The target was a bacterial plasmid maintenance system killer protein. Its binding site was mostly helical, with adjoining loops, and mixed charged, polar and hydrophobic side chains.

Target sequence: MRLEFAKAELRSLWEVEKFRIKGLDPEAVTAYRKKVNLLQAASSEVELRNFRALNLEKLKGDRQGQYSIRLTRKWRLILQFKTDHEGRVVVVLELCDYH

The binder was a 124-residue nanobody, starting as: EVQLVESGGGVVQPGGSLRLSCAASGFRIENAFVYWYRQAAGIERELIASIVFDDDIQYVDSVKGRFTISRDNSENTMYLQMNSLRAEDTGLYYCAAQGNLNKSSSFYRFKIYWGQGTLVTVSS

A model of the two together, with the target as the first chain:
């Protein structure tokens, strides 16, 4: 899928080797980069459900229509999926600290 | 430079078998996420098989049980064994790879690197 990023820092975290976000530990940075790579490789969210390491979940309530994947025990990545004229797109929305 | 070269495509009858090969250069295949895609005429390119993370192998439902992705690290090559081929399996097959962030400056840009594709035709 084509990647879109809701925030410039999320794109930079993926593309820029030395870029860091305050409070995001190195394990979470590594997981983010690897798992965003897999979002790019997959053709749709249907295939993502087969990757157990992602732990793809459909969200409820105020985040209805959004999804999460697990980065670490403490961190999740919030996603949205859409279709445009060129096909399926995954939007990387935000990093969430889940305690 | 990073290159992927597919081979092994051809014409085969329904129920037949083919083995596709993807020779990698410029990176070590054991340090990458590796994929097979296919593209039928008039359809978007589709991920069909993958080896990711700690050798987590996944397939789409339409090929599960018939196709096997594998790699030979000593030959720096990955494979797609295709059995029980069907007419709907006809298409252009691509291997692809994504590098690990921390392994190589030229490969850690998180880009998908593609082969040229190899054509598989399943016809009676």
């Amino acid at each position: 899928m084509r990647l879109e990023f809701a925030k410039a820092e999320l794109r930079s975290l993926w593309e820029v080797e030395k870029f860091r976000i305050k409070g995001l530990d190195p394990e979470a940075v590594t997981a983010y980069r690897k798992k965003v790579n897999l979002l790019q490789a997959a053709s749709s969210e249907v295939e993502l459900r087969n990757f157990r390491a992602l732990n793809l979940e459909k969200l409820k309530g105020d985040r209805q229509g959004q999804y999460s994947i697990r980065l670490t025990r403490k961190w999740r990545l919030i996603l949205q999926f859409k279709t445009d004229h060129e096909g399926r797109v995954v939007v990387v929305l935000e990093l969430c600290d889940y305690h | 430079e990073v290159q992927l070269v597919e081979s092994g495509g051809g014409v085969v009858q329904p129920g037949g078998s083919l083995r596709l090969s993807c020779a990698a250069s410029g990176f070590r295949i054991e340090n990458a996420f590796v994929y097979w895609y296919r593209q039928a005429a008039g359809i978007e390119r589709e991920l069909i098989a993958s080896i990711v993370f700690d050798d987590d192998i996944q397939y789409v439902d339409s090929v599960k049980g018939r196709f096997t992705i594998s790699r030979d690290n000593s030959e720096n090559t990955m494979y797609l064994q295709m059995n029980s081929l069907r007419a709907e399996d006809t298409g252009l097959y691509y291997c692809a790879a994504q590098g690990n962030l921390n392994k190589s400056s030229s490969f850690y840009r998180f880009k998908i690197y593609w082969g040229q594709g190899t054509l598989v035709t399943v016809s009676s």

At first, the nanobody's CDR1 loop lay against target K34, L38 and A41, CDR2 reached target N50 and F51, and CDR3 met target W14, R33, N37 and Q40. A script made replacements in the template, meaning the best design so far. Nothing was tested at the bench, so all structures and effects on binding are model predictions.

## Mutant 1: positions 33 and 50

F33->K + S50->T was predicted to weaken binding greatly. In the template, F33 rested on target K34 and S50 on target F51. The mutant could not be placed reliably, so repulsion between the new lysine and target K34 is only a possible explanation.

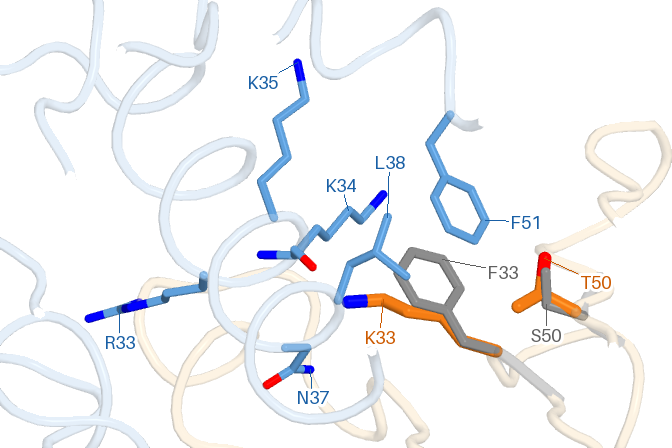
F33->K + S50->T laid onto the earlier pose near target K34 and F51, with old side chains gray, new ones orange and target residues blue. The close-ups each come from a single predicted structure, whose polar contacts are dashed; a bond that most other predictions lack is treated as absent in the text.

## Mutant 2: positions 55, 99 and 106

Predicted affinity was higher for D55->G + G99->V + S106->G, which became the template. S106 had lacked a stable partner, whereas G106 formed a backbone-to-backbone hydrogen bond with target E17, perhaps helped by glycine's flexibility. G55 and V99 made no lasting contact. The pose also shifted: binder F33 gained target N37, binder L47 traded target S43 for target E47 and F51, and binder S50 and V52 left target F51.

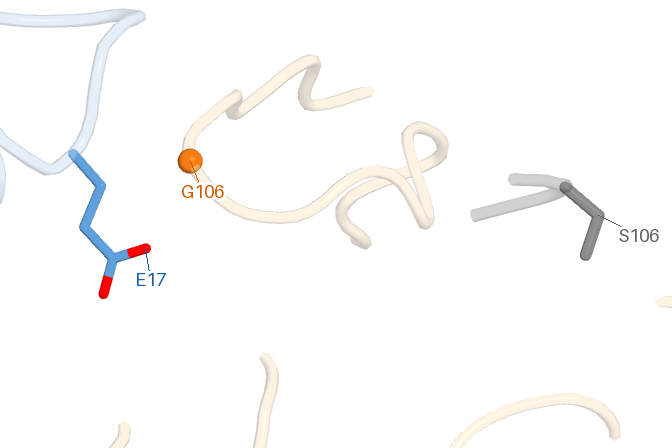
S106->G beside target E17, with the old binder laid onto the new pose.

## Mutant 3: positions 52 and 108

The calculation favored V52->D + Y108->F, and both were kept. Like valine, D52 lay against target K34, but its carboxylate added a salt bridge, and binder D54 settled against the same lysine. F108 preserved tyrosine's contacts with target E15, E17 and R33, making charge pairing the likelier source of the gain.

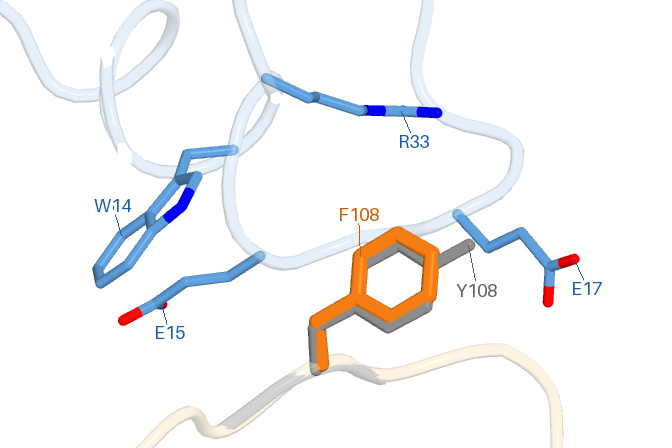
Y108->F among target E15, E17 and R33.

## Mutant 4: positions 33, 35, 52 and 108

With F33->Y + Y35->F + D52->W + F108->G, predicted binding was sharply reduced. Positions 33 and 35 kept their partners, but W52 could not form the salt bridge to target K34. G108 still hydrogen-bonded through its backbone, yet had no ring to lay across target E15, E17 and R33, and binder G106 lost its bond to E17. Either damaged patch could have contributed.

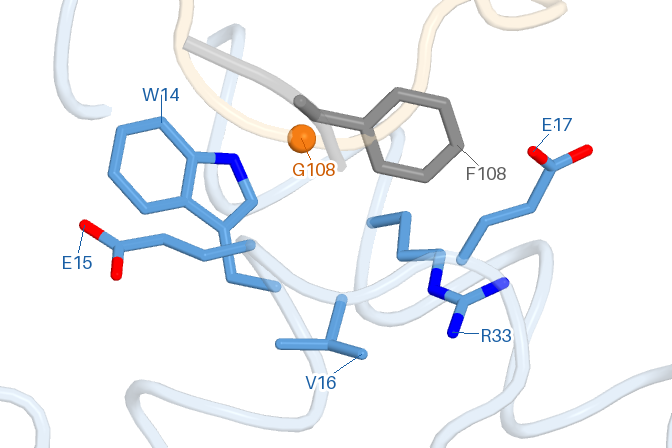
F108->G near target W14, E15, E17 and R33.

## Mutant 5: positions 54 and 59

D54->K + Y59->L was disfavored by the calculation. D54 had formed a salt bridge with target K34, while K54 found no stable partner. Position 59 only grazed target N50 and F51 either way, which points to the charge reversal as the probable cost.

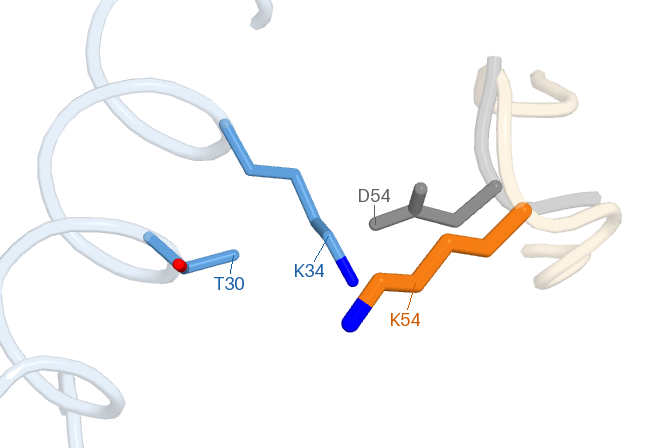
D54->K near target T30 and K34.

## Mutant 6: positions 33 and 53

F33->V + F53->Y left predicted binding essentially unchanged, and the template stayed. F33 had covered target K34 and N37, but the smaller valine only brushed N37, and binder D52 lost its packing against K34. Y53 made faint new contact with both target residues. The effects may have been small or may have cancelled.

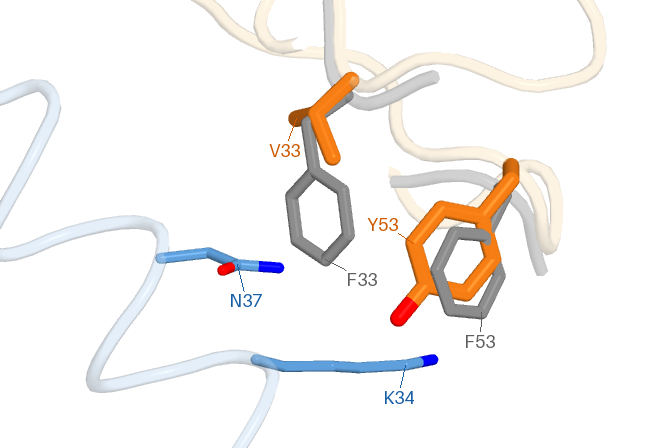
F33->V + F53->Y beside target K34 and N37.

## Mutant 7: positions 35, 54 and 108

Predicted affinity was far lower for Y35->V + D54->K + F108->H. The original residues had engaged target A41, target K34 and the patch around target E15, respectively. No dependable pose emerged, so the new contacts are unknown, though disturbing these areas together plausibly removed too much support.

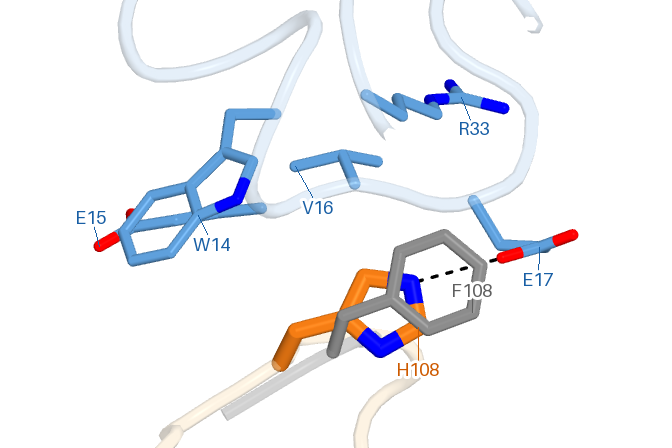
F108->H with target E15, E17 and R33.

## Mutant 8: positions 52, 58, 59 and 98

D52->Y + Q58->A + Y59->F + Q98->F was far inferior by the score. The amide of Q98 had hydrogen-bonded to target Q40 and the backbone of target N37. Phenylalanine leaned on target Q40 and A41 without such bonds, and binder I112 lost touch with both. Y52 also gave up the salt bridge to target K34, while positions 58 and 59 kept their partners. Lost polar pairing seems the likely cause.

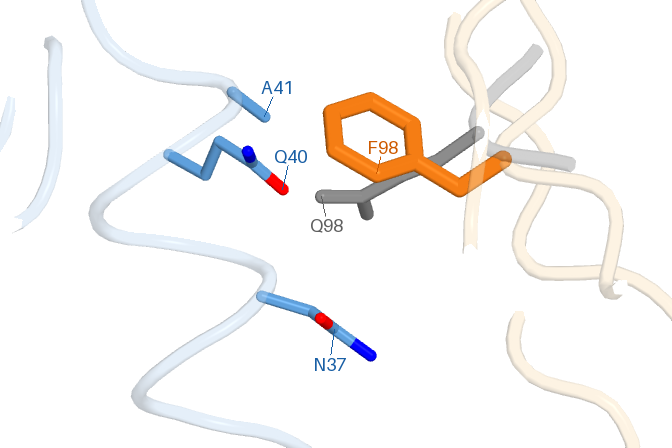
Q98->F against target N37, Q40 and A41.

## Mutant 9: positions 52, 56, 59 and 108

The calculation strongly disfavored D52->Q + D56->V + Y59->W + F108->H. Both aspartates had formed salt bridges with target K34, which their neutral successors could not. H108 held target E15 and E17 but lost R33, and binder D61 lost its backbone bond to target N50. Removing negative charge around the lysine probably accounted for part of the drop.

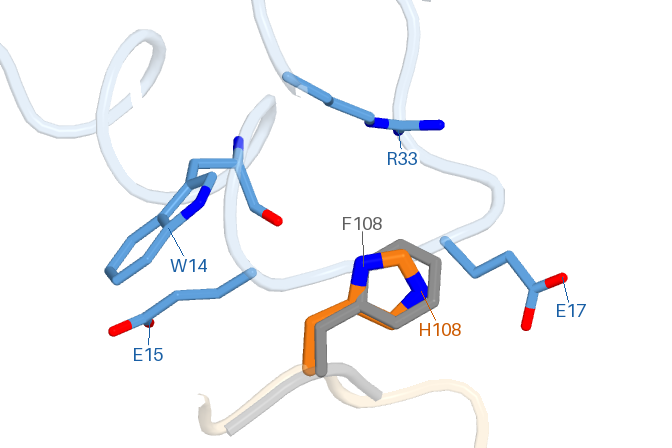
F108->H beside target W14, E15, E17 and R33.

## Mutant 10: positions 58 and 110

Q58->L + F110->W was predicted to strengthen binding and became the template. L58 stayed on target F51, offering that ring a more hydrophobic partner than glutamine. The larger W110 kept target N37 and reached target W14, although the backbone bond from position 110 to target Q40 was absent in this model. Better nonpolar packing at either spot could explain the gain.

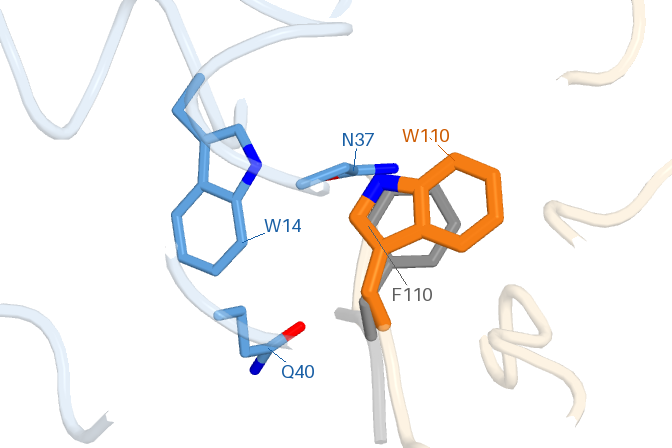
F110->W among target W14, N37 and Q40.

## Mutant 11: positions 33, 98, 106 and 108

Predicted binding fell steeply with F33->Y + Q98->S + G106->S + F108->L. The short S98 hydrogen-bonded to target N37 but no longer reached Q40, and binder D54 lost its salt bridge to target K34. The other replaced positions kept their partners. New contacts from binder Y35, Y37 and L47 around target N37 and A41 apparently did not compensate.

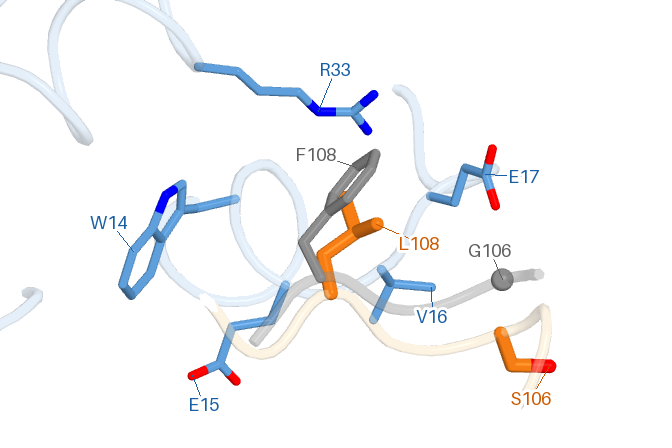
F108->L + G106->S near target E15, E17 and R33.

## Mutant 12: positions 105, 107 and 108

S105->R + F107->R + F108->R was about level by the score and was not adopted. Position 105 stayed unengaged, and R107 largely lost phenylalanine's contact with target V16. R108 kept the old packing, adding a salt bridge to target E17 and a hydrogen bond to the backbone of target W14, but sat near the positive target R33. Gains and costs may have balanced.

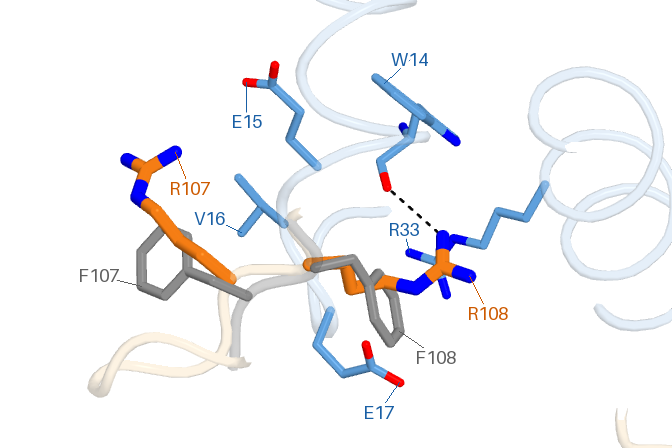
F107->R + F108->R around target W14, V16, E17 and R33.

## Mutant 13: positions 53, 58 and 108

For F53->Q + L58->W + F108->R, predicted affinity was lower. Q53 lost the ring's contact with target K34. W58 spread beyond target F51 to target K35, L38, A53 and L54, and R108 again paired with target E17 close to R33. The extra contacts brought no net benefit, and which replacement was responsible remained unclear.

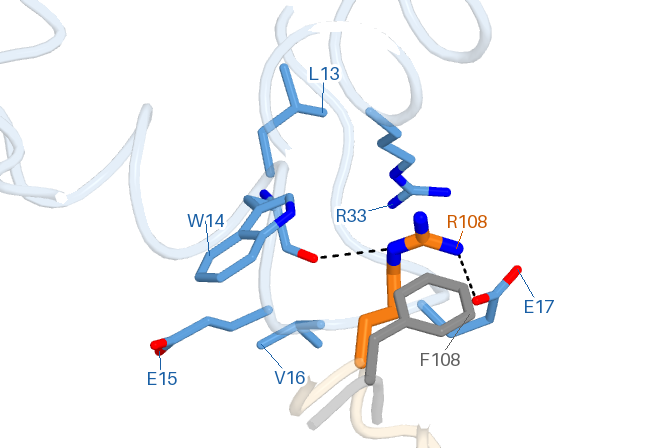
F108->R against target W14, E15, V16, E17 and R33.

## Mutant 14: positions 34, 53, 102 and 103

V34->L + F53->Y + N102->S + K103->R improved predicted binding, and all were carried forward. Y53 rested on target K34 as phenylalanine had, while the other positions had no stable target contact before or after. Binder D54 even lost its packing against that lysine. The contacts do not explain this gain.

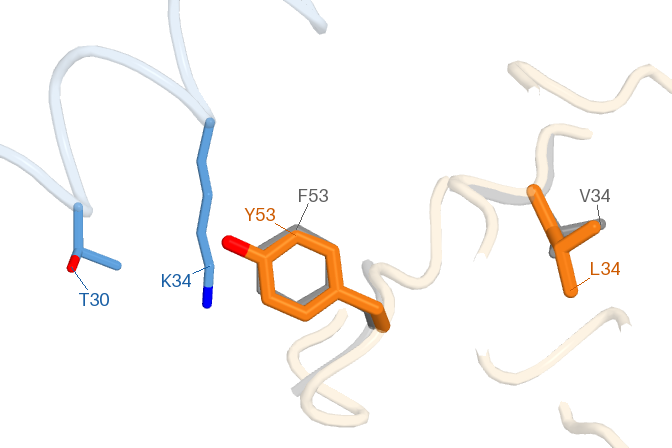
F53->Y + V34->L with target T30 and K34.

## Mutant 15: positions 53, 58 and 106

Y53->D + L58->F + G106->Y was predicted to weaken binding. F58 remained on target F51, and Y106 reached target K18 but kept only part of glycine's hydrogen bonding to target E17. D53 lost contact with target K34, suggesting that an acid near this lysine helps only when suitably positioned.

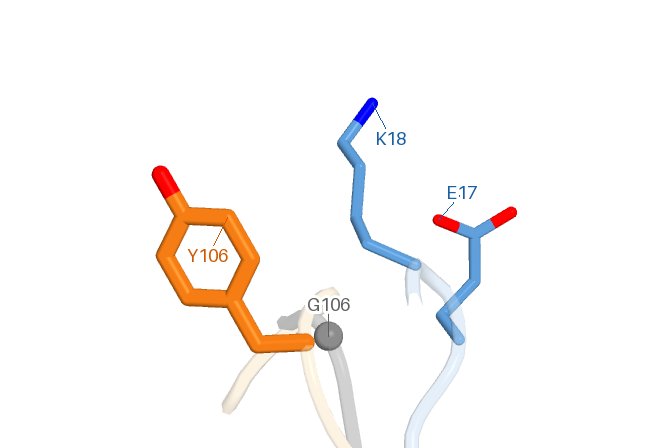
G106->Y beside target E17 and K18.

## Mutant 16: positions 50, 53, 106 and 110

S50->K + Y53->F + G106->S + W110->F was heavily disfavored by the calculation. S50 had skimmed target L38, and K50 also brought a positive charge toward target K34. F53 lost touch with that lysine, S106 had less hydrogen bonding to target E17, and F110 fell short of target W14. These costs may have added up.

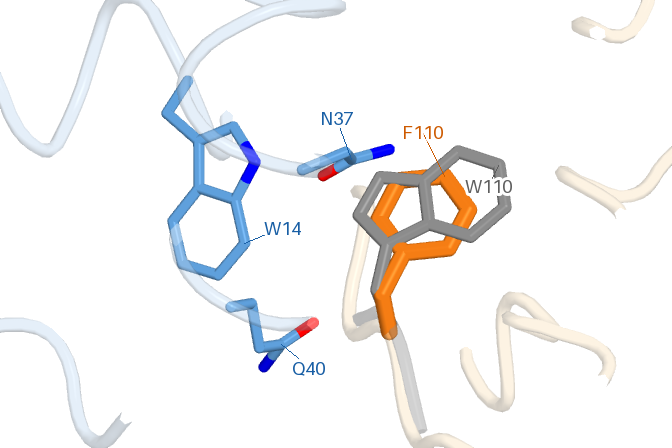
W110->F near target W14, N37 and Q40.

## Mutant 17: positions 53, 98 and 106

Predicted affinity was much lower with Y53->F + Q98->L + G106->S. L98 still touched target N37 but could not reproduce glutamine's hydrogen bonds, and binder W110 and I112 both let go of target Q40. Contacts from position 53 to target K34 and from 106 to target E17 also thinned. Disruption around target Q40 was plausibly a major cost.

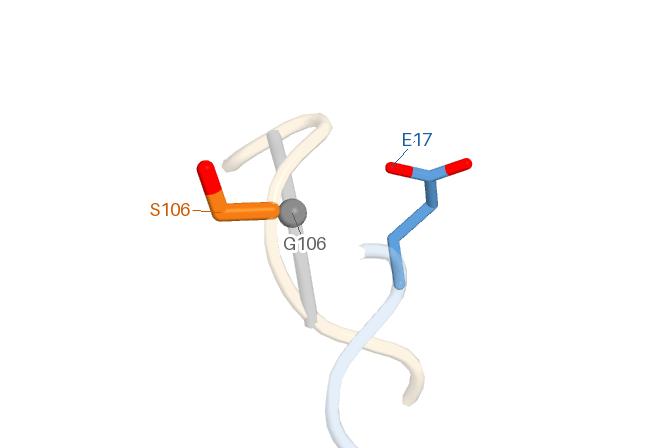
G106->S beside target E17.

## What the target wants

The best design was mutant 14, far superior to the start by the score and with a confidently predicted interface. It combined the replacements from mutants 2, 3, 10 and 14.

Final sequence: EVQLVESGGGVVQPGGSLRLSCAASGFRIENAFLYWYRQAAGIERELIASIDYDGDILYVDSVKGRFTISRDNSENTMYLQMNSLRAEDTGLYYCAAQVNLSRSSGFFRWKIYWGQGTLVTVSS

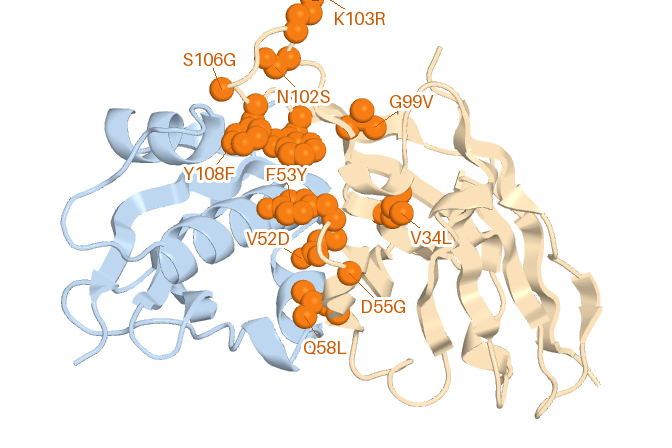
The final complex, with the target pale blue, the binder pale orange and side chains that differ from the start as orange spheres.

Every mutant carried several replacements, so preferences at single positions are inferences. The predictions favored aspartates at binder positions 52, 54 and 56 around target K34, with binder F33 and Y53 lying against that lysine. They also favored glutamine at 98, hydrogen-bonded to target N37 and Q40; every mutant that replaced it fared far worse.

Further along CDR3, the preferred set was glycine at 106 for backbone bonding to target E17, phenylalanine at 108 across target E15, E17 and R33, and tryptophan at 110 reaching target W14. Arginine at 108 was tolerated in one combination. Leucine at 58 suited target F51, alongside binder L47 and V60, while binder Y35, Y37 and I112 held target A41.

The predictions argued against placing lysines near target K34, removing its aspartate partners, or putting glycine, histidine or leucine at 108. Mutants with larger rings at 58 also lost ground, even when they touched more of the target.